# Designing a Nanobody Against a Pab87-Related C-Terminal Domain

The target is the Peptidase S12 Pab87-related C-terminal domain-containing protein from *Niastella yeongjuensis*.

Target sequence: MLYGKPYKLPIDVPVDSLLLKKYVGHYVFTPTFSMDITVEEGKLVAQPVGQPKTVMLAEKDNYFCALEKDACLEFLINETGSCNEAVLHQGSSEHHGKRQ

Starting nanobody, numbered sequentially from its first residue: QVQLQESGGGLVQPGGSLRLSCAASGRTSSDYVMSWFRQAPGKEREFVATAYWDNGYTFYADSVQGRFTVSRDNAKNTVYLQMNSLKPEDTAVYYCAIGRLRGFIPEYLYWGQGTQVTVSS

Every structure and every outcome described here was computed; none of the binding was measured in a laboratory.

## Y52T, D54N and Y57F

This mutant carried three replacements in CDR2, and the prediction put it level with the starting design, which therefore stayed the best design so far. In the start, Y52 lay against the target's Q51 and Y57 against its G50. T52 lost that contact, while F57 settled on the target's Q51 and P52 instead. Position 54 touched nothing before or after. One plausible reading is that the contact kept by the F57 ring offset the one lost at position 52, but the three changes were not separated.

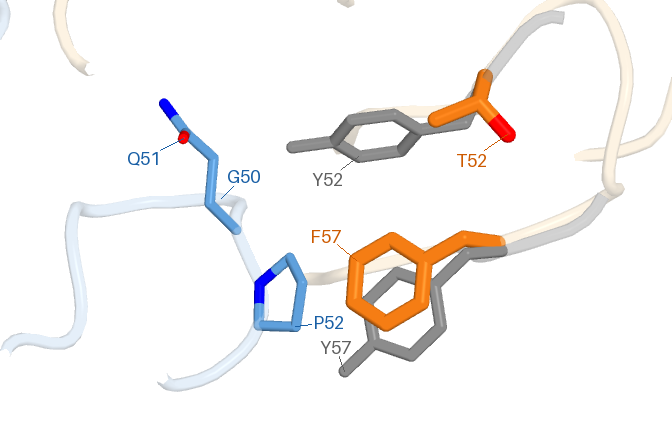
Y57F and Y52T near the target's G50, Q51 and P52, with old side chains in gray, new ones in orange and target residues in blue; the old binder is laid onto the new pose. These views use one predicted model apiece and draw its polar contacts as dashes; the description keeps to bonds found in a majority of the models.

## S30Q, F59V and L101D

Here one replacement fell in each CDR, and the mutant came out behind in the prediction. The starting design was kept. In it, F59 of CDR2 packed against the target's G50, L101 of CDR3 packed against its Q51, and S30 of CDR1 made only a marginal contact with Y3. The mutant could not be placed reliably on the target, so its new contacts cannot be read. Losing an aromatic ring at 59 and putting a charge at 101 may both have hurt, but the trial cannot say which mattered.

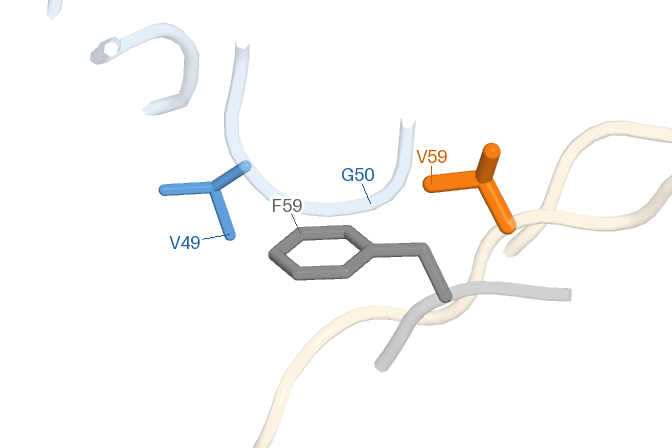
F59V, shown with the target's V49 and G50.

## W53L, Y57R, F104L and I105Y

Two replacements in CDR2 and two in CDR3 gave a mutant that came out ahead in the prediction, and all four were carried forward. F104 had filled a broad patch of the target, from F33 and M35 across to L88. L104 covered less of it, keeping P48, T54, M56, A71 and L88, and its backbone still hydrogen-bonded to Q51 and Q90. Y105 held the target's F33, L88 and H95, along with the backbone bond to Q90. R57 only grazed P52, and L53 touched nothing.

Elsewhere, the binder's framework residues F37 and R45 gained contact with the target's T32, and F47 with its V49, while a backbone bond between R102 and the target's D70 disappeared. The added framework contacts may have helped, though no single replacement can claim the gain.

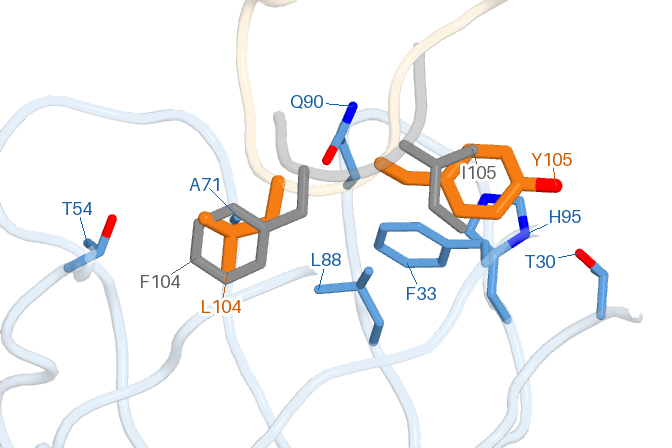
F104L and I105Y among the target's F33, T54, A71, L88, Q90 and H95.

## F59Y

This single replacement in CDR2 left the prediction essentially unchanged, so F59 was retained. Both side chains packed on the target's G50, Q51 and P52. The extra hydroxyl of Y59 formed no new contact of its own, although Y105 now also reached the target's T30. Since the aromatic ring was preserved, an even result is what one might expect.

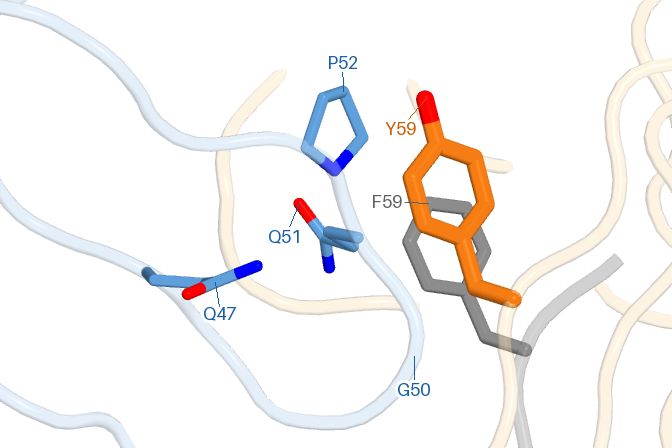
F59Y over the target's G50, Q51 and P52.

## T28I, L104F and Y105R

One CDR1 replacement and two in CDR3 produced a predicted loss, and the best design so far was left as it was. F104 recovered the wide contact seen in the starting design, again reaching the target's F33, M35, A46 and K69, and the backbone bond from R102 to D70 returned. R105 kept F33, H95 and the backbone bond to Q90 but let go of L88. Residue 28 touched the target in neither version. A charged arginine is probably a poorer partner than tyrosine for greasy L88, yet the loss cannot be pinned on that replacement alone.

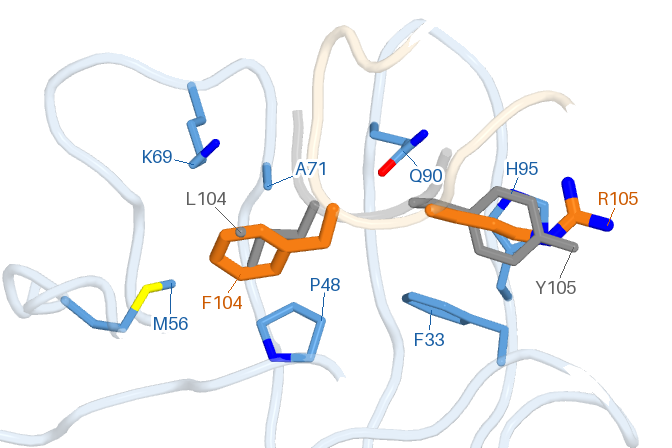
L104F and Y105R beside the target's F33, M56, K69, A71, Q90 and H95.

## L104Y

Tested alone in CDR3, this replacement was predicted to bind more weakly, and L104 stayed. On paper Y104 gained a good deal: contacts with the target's M35, A46, A66 and K69, a hydrogen bond to T54, and both backbone bonds to Q51 and Q90 intact. R102 also regained its backbone bond to D70. The contacts therefore do not explain the loss. Tyrosine is larger and more polar than leucine, which may carry a cost that a tally of neighbors misses.

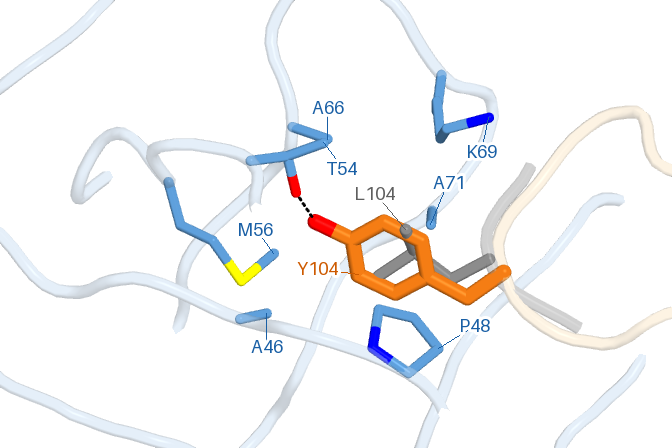
L104Y among the target's A46, P48, T54, M56, A66, K69 and A71.

## M34V, T58I and R102P

With one replacement in each CDR, this mutant showed a large predicted gain, and all three changes were carried forward. The contacts say little about why. Positions 34 and 58 touched nothing in either version. R102 had brushed the target's K69 and D70; P102 brushed D70 and Q90 instead, while L104 gave up T54. Proline is more rigid than arginine and carries no charge, so it may have steadied CDR3, but the three replacements were never tested apart.

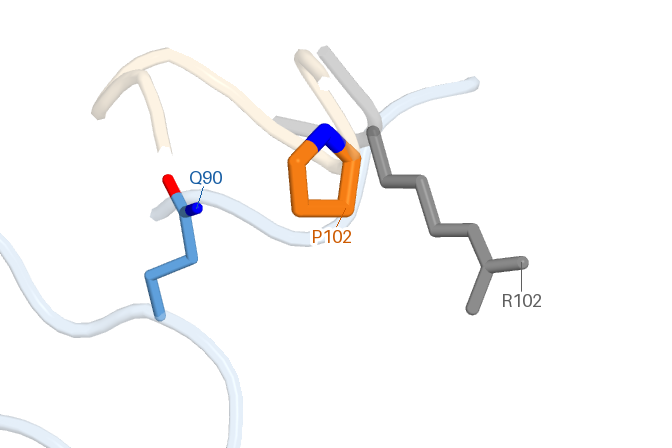
R102P near the target's Q90.

## Y52W, R57L and L104G

Two CDR2 replacements joined one in CDR3, and the result was a large predicted loss, so nothing was carried forward. Before the change, L104 packed on the target's P48, M56, A71 and L88, while Y52 and R57 made only slight contacts around G50, Q51 and P52. The mutant had no dependable placement, leaving no new contacts to compare. Glycine has no side chain with which to cover the greasy patch under L104, a likely contributor, though the other two replacements cannot be excluded.

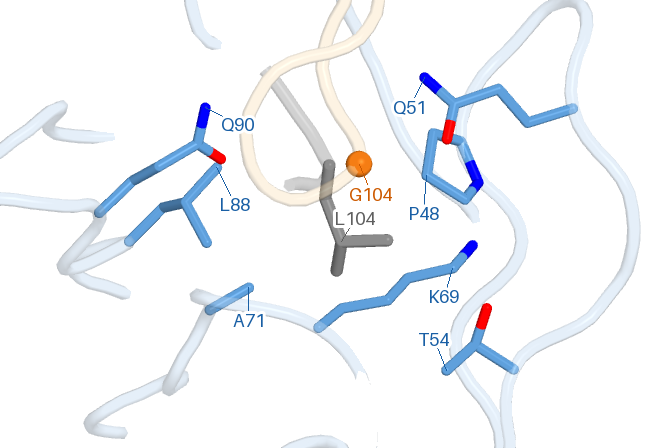
L104G, laid onto the earlier design's pose, with the target's P48, A71 and L88 close by.

## N55D

This lone CDR2 replacement was predicted to bind more tightly, and D55 became part of the best design so far. Neither N55 nor D55 touched the target. The change swaps a neutral side chain for a negatively charged one of almost the same size, but the contacts offer no reason for the gain.

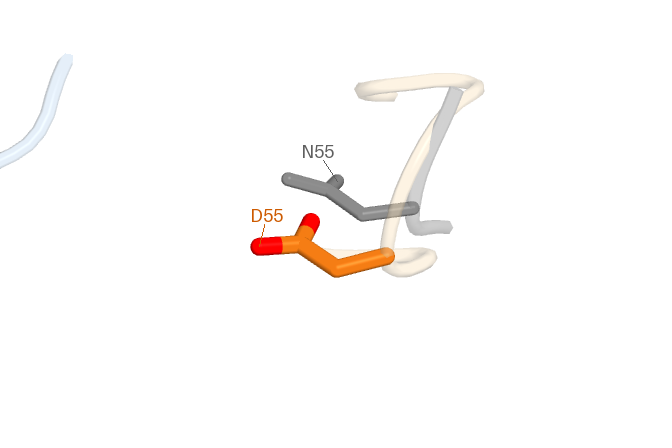
N55D in CDR2, with no target residue close enough to be drawn.

## Y52R, L104W, Y105G and P106Y

One CDR2 residue and three neighbors in CDR3 were replaced together, and the mutant fell far behind in the prediction. The best design so far was unchanged. In that design, Y52 packed on the target's P52 and its side chain hydrogen-bonded to the backbone of G50. L104 packed on P48, A71 and L88; Y105 on F33, L88 and H95; and P106 on F33. The mutant's pose was too uncertain to interpret. Y105G strips a ring from a greasy stretch of the target, which probably did not help, but four changes at once hide their separate effects.

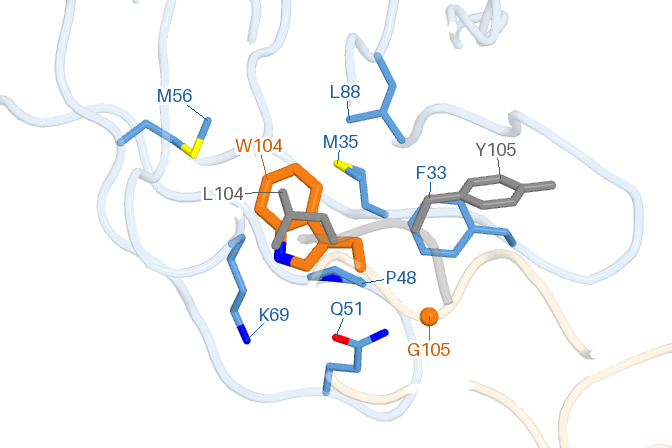
L104W and Y105G near the target's F33, P48, Q51, M56 and L88.

## P102Y, Y105D, P106M and E107Y

Four CDR3 replacements gave another large predicted loss, and none was kept. Y105 had packed on the target's F33, L88 and H95, P106 on F33, and P102 and E107 had made only light contact, both reaching Q90. Once more the mutant lacked a trustworthy placement. Putting the negative charge of D105 beside F33 and L88 is a poor chemical match and may have contributed, but the other three replacements share the blame.

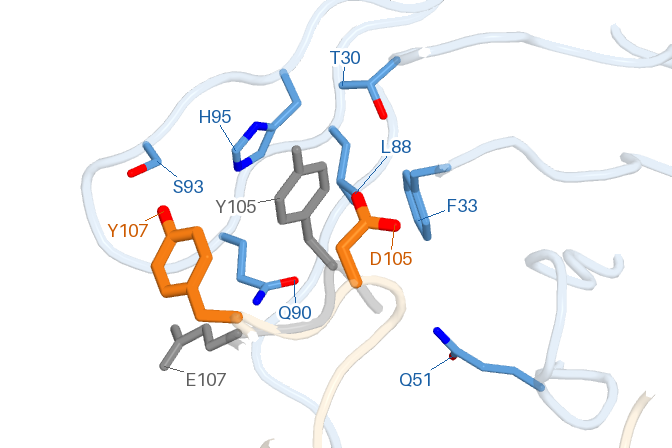
E107Y and Y105D, laid onto the earlier design's pose, around the target's F33, L88, Q90 and H95.

## V33I

This small replacement in CDR1 came out ahead in the prediction, and I33 was carried forward. Isoleucine is just one carbon larger than valine and equally greasy. Neither residue touched the target, so any benefit must be indirect, perhaps through packing within the nanobody itself. The contacts cannot confirm that.

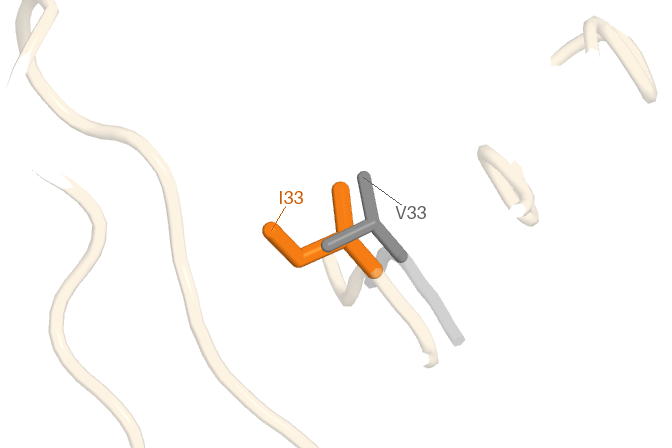
V33I in CDR1, with no target residue close enough to be drawn.

## F59L

A single CDR2 replacement, this one brought a predicted loss, and F59 remained. L59 still packed on the target's G50, Q51 and P52, and Y52 even gained contact with Q51. What changed was the kind of side chain: the flat aromatic ring was gone. Given that F59Y, which kept a ring, had been neutral, the ring itself seems to matter here.

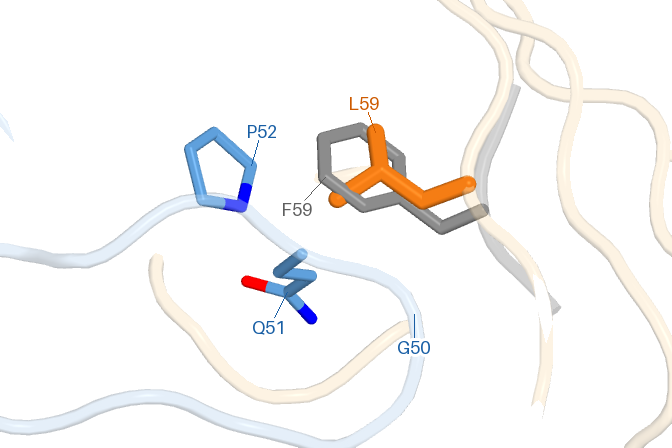
F59L over the target's G50, Q51 and P52.

## G103S

Replacing this CDR3 glycine alone caused a large predicted loss, and G103 was restored. G103 had sat lightly against the target's Q51, K69, D70, A71 and Q90. S103 packed on K69 and Q90 and added a backbone hydrogen bond to K69, but the backbone bond between P102 and the target's D70 was lost. A likely reason is that there is little room for even a small side chain in this crowded spot.

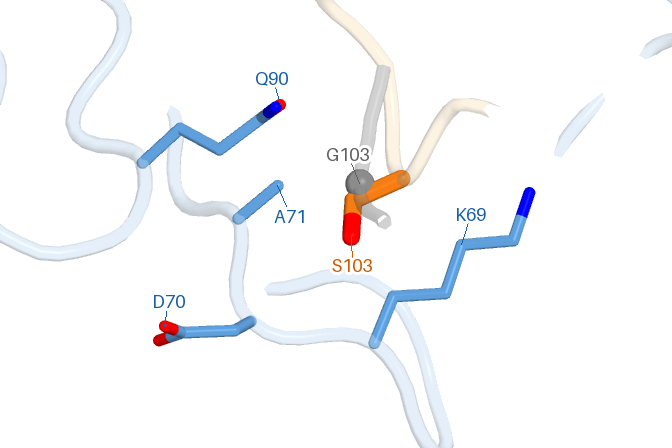
G103S beside the target's K69, D70, A71 and Q90.

## Y52R

On its own, this CDR2 replacement was predicted to bind much more weakly, and Y52 stayed. The side chain of Y52 had hydrogen-bonded to the backbone of the target's G50; R52 held no lasting contact. The binder's T50 moved onto G50, but the backbone bond from P102 to D70 vanished. Losing tyrosine's hydrogen bond probably accounts for part of the drop.

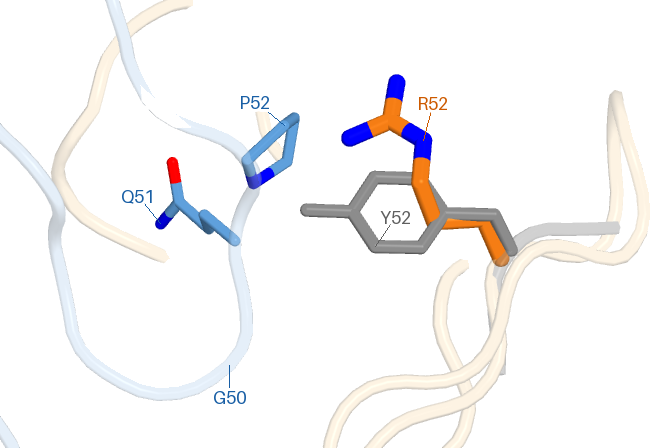
Y52R near the target's G50, Q51 and P52.

## Y52Q, G103Y and L104Y

This mutant combined one CDR2 replacement with two in CDR3 and fell far behind in the prediction, so all three were dropped. It disturbed the Y52 bond to the target's G50, the tight spot at G103, and the L104 contacts with P48, M56, A71 and L88. No confident arrangement emerged. The bulk of Y103 is a plausible problem, since serine had already been costly there, but the trial does not isolate it.

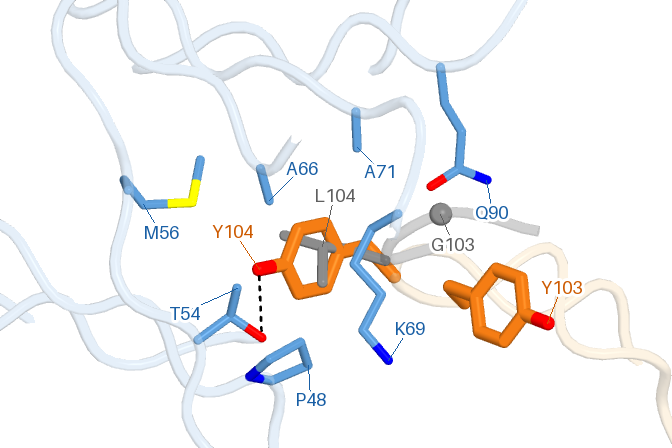
L104Y and G103Y among the target's P48, M56, K69, A71 and Q90.

## T50S, F59I, G103S and L104G

Two replacements in CDR2 and two in CDR3 led to a large predicted loss, and the best design so far stood. T50 had only grazed the target's G50, whereas F59 packed on G50, Q51 and P52, and L104 on the greasy patch around P48 and L88. The new pose was unreliable. G103S had been harmful alone, so it may account for much of the result, with the loss of side-chain bulk at 59 and 104 possibly adding to it.

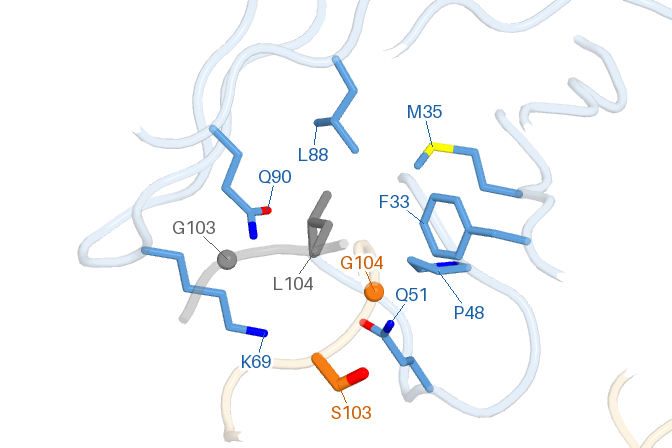
L104G and G103S, laid onto the earlier design's pose, near the target's P48, Q51, K69, L88 and Q90.

## R57Q, F59L and Y105L

Two CDR2 replacements and one in CDR3 were predicted to bind more weakly together, and none was adopted. Q57 brushed the target's P52 just as R57 had. L59 kept G50 and Q51 but lost P52, and L105 kept F33, H95 and the backbone bond to Q90 but lost L88. F59L had already cost binding in the prediction when tested alone, so it may explain much of this loss; the share due to Y105L is unknown.

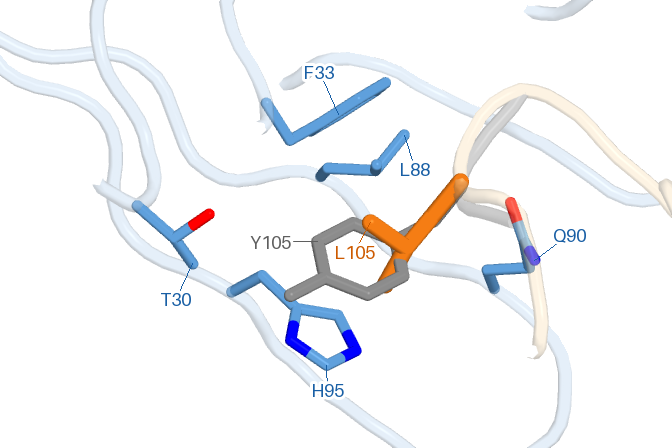
Y105L beside the target's F33, L88, Q90 and H95.

## L104P

This single CDR3 replacement brought a large predicted loss, and L104 was kept. P104 still packed on the target's A71 and L88 but lost P48 and M56, and its backbone bonded only to Q51, no longer to Q90. Y105 gained T30 and the framework's W111 gained T32, while E44 left P31 and P102 lost its backbone bond to D70. Proline's rigid ring probably suits this position poorly, where the backbone as well as the side chain grips the target.

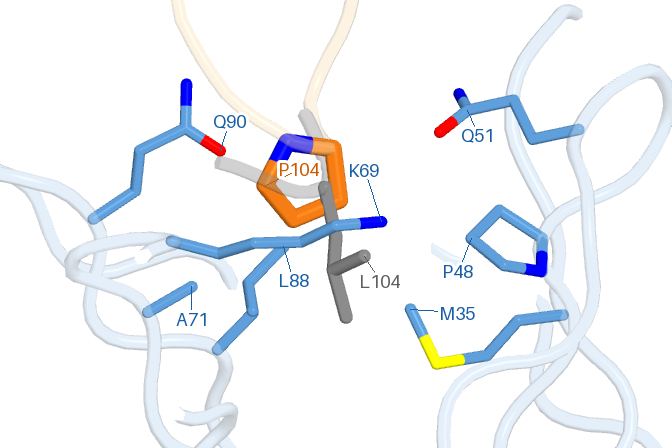
L104P among the target's P48, Q51, A71, L88 and Q90.

## The final design

The overall best was the mutant reached with V33I. It combines W53L, Y57R, F104L, I105Y, M34V, T58I, R102P, N55D and V33I, and shows a large predicted gain over the start.

Final nanobody sequence: QVQLQESGGGLVQPGGSLRLSCAASGRTSSDYIVSWFRQAPGKEREFVATAYLDDGRIFYADSVQGRFTVSRDNAKNTVYLQMNSLKPEDTAVYYCAIGRLPGLYPEYLYWGQGTQVTVSS

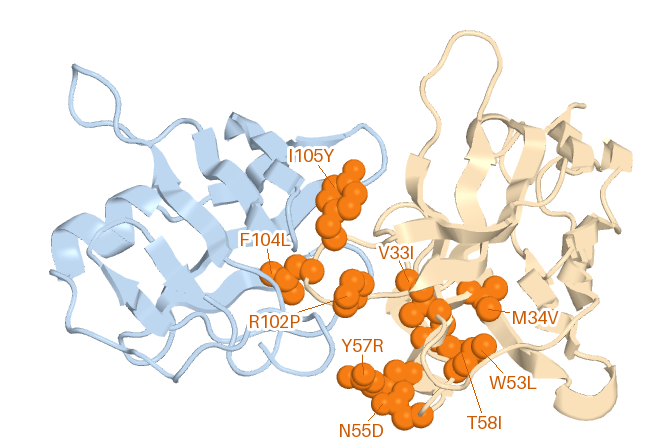
The whole final complex, with the target in pale blue, the binder in pale orange and the side chains that differ from the start as orange spheres.

## What this target wants from a binder

The predictions favor a CDR3 that grips the target with both backbone and side chains. At 104, they favor leucine, a mid-sized greasy residue over the target's P48, M56, A71 and L88. Tyrosine and proline each lost when tested alone; phenylalanine, tryptophan and glycine appeared only in losing combinations or in the weaker start. More contacts did not guarantee a better prediction.

At 105, tyrosine suits the target's F33, L88 and H95. Arginine, glycine, aspartate and leucine all came with losses, though always alongside other changes. Position 103 should stay glycine, since serine alone was costly. Proline at 102 arrived with a large gain, but its own share is unproven.

In CDR2, position 59 wants an aromatic ring against the target's G50, Q51 and P52: phenylalanine and tyrosine were equivalent, and leucine was worse. Tyrosine at 52 is favored for its side-chain hydrogen bond to the backbone of G50. Arginine there was clearly harmful in the later design, although threonine was tolerated in the start, within a combination. Position 57 makes little contact, and its preference remains unclear.

Finally, residues that never touch the target can still count. I33 and D55 each improved the prediction alone, for reasons the contacts do not show. The predictions favor avoiding bulk at 103, charge at 52, and the loss of the ring at 59 or of leucine at 104.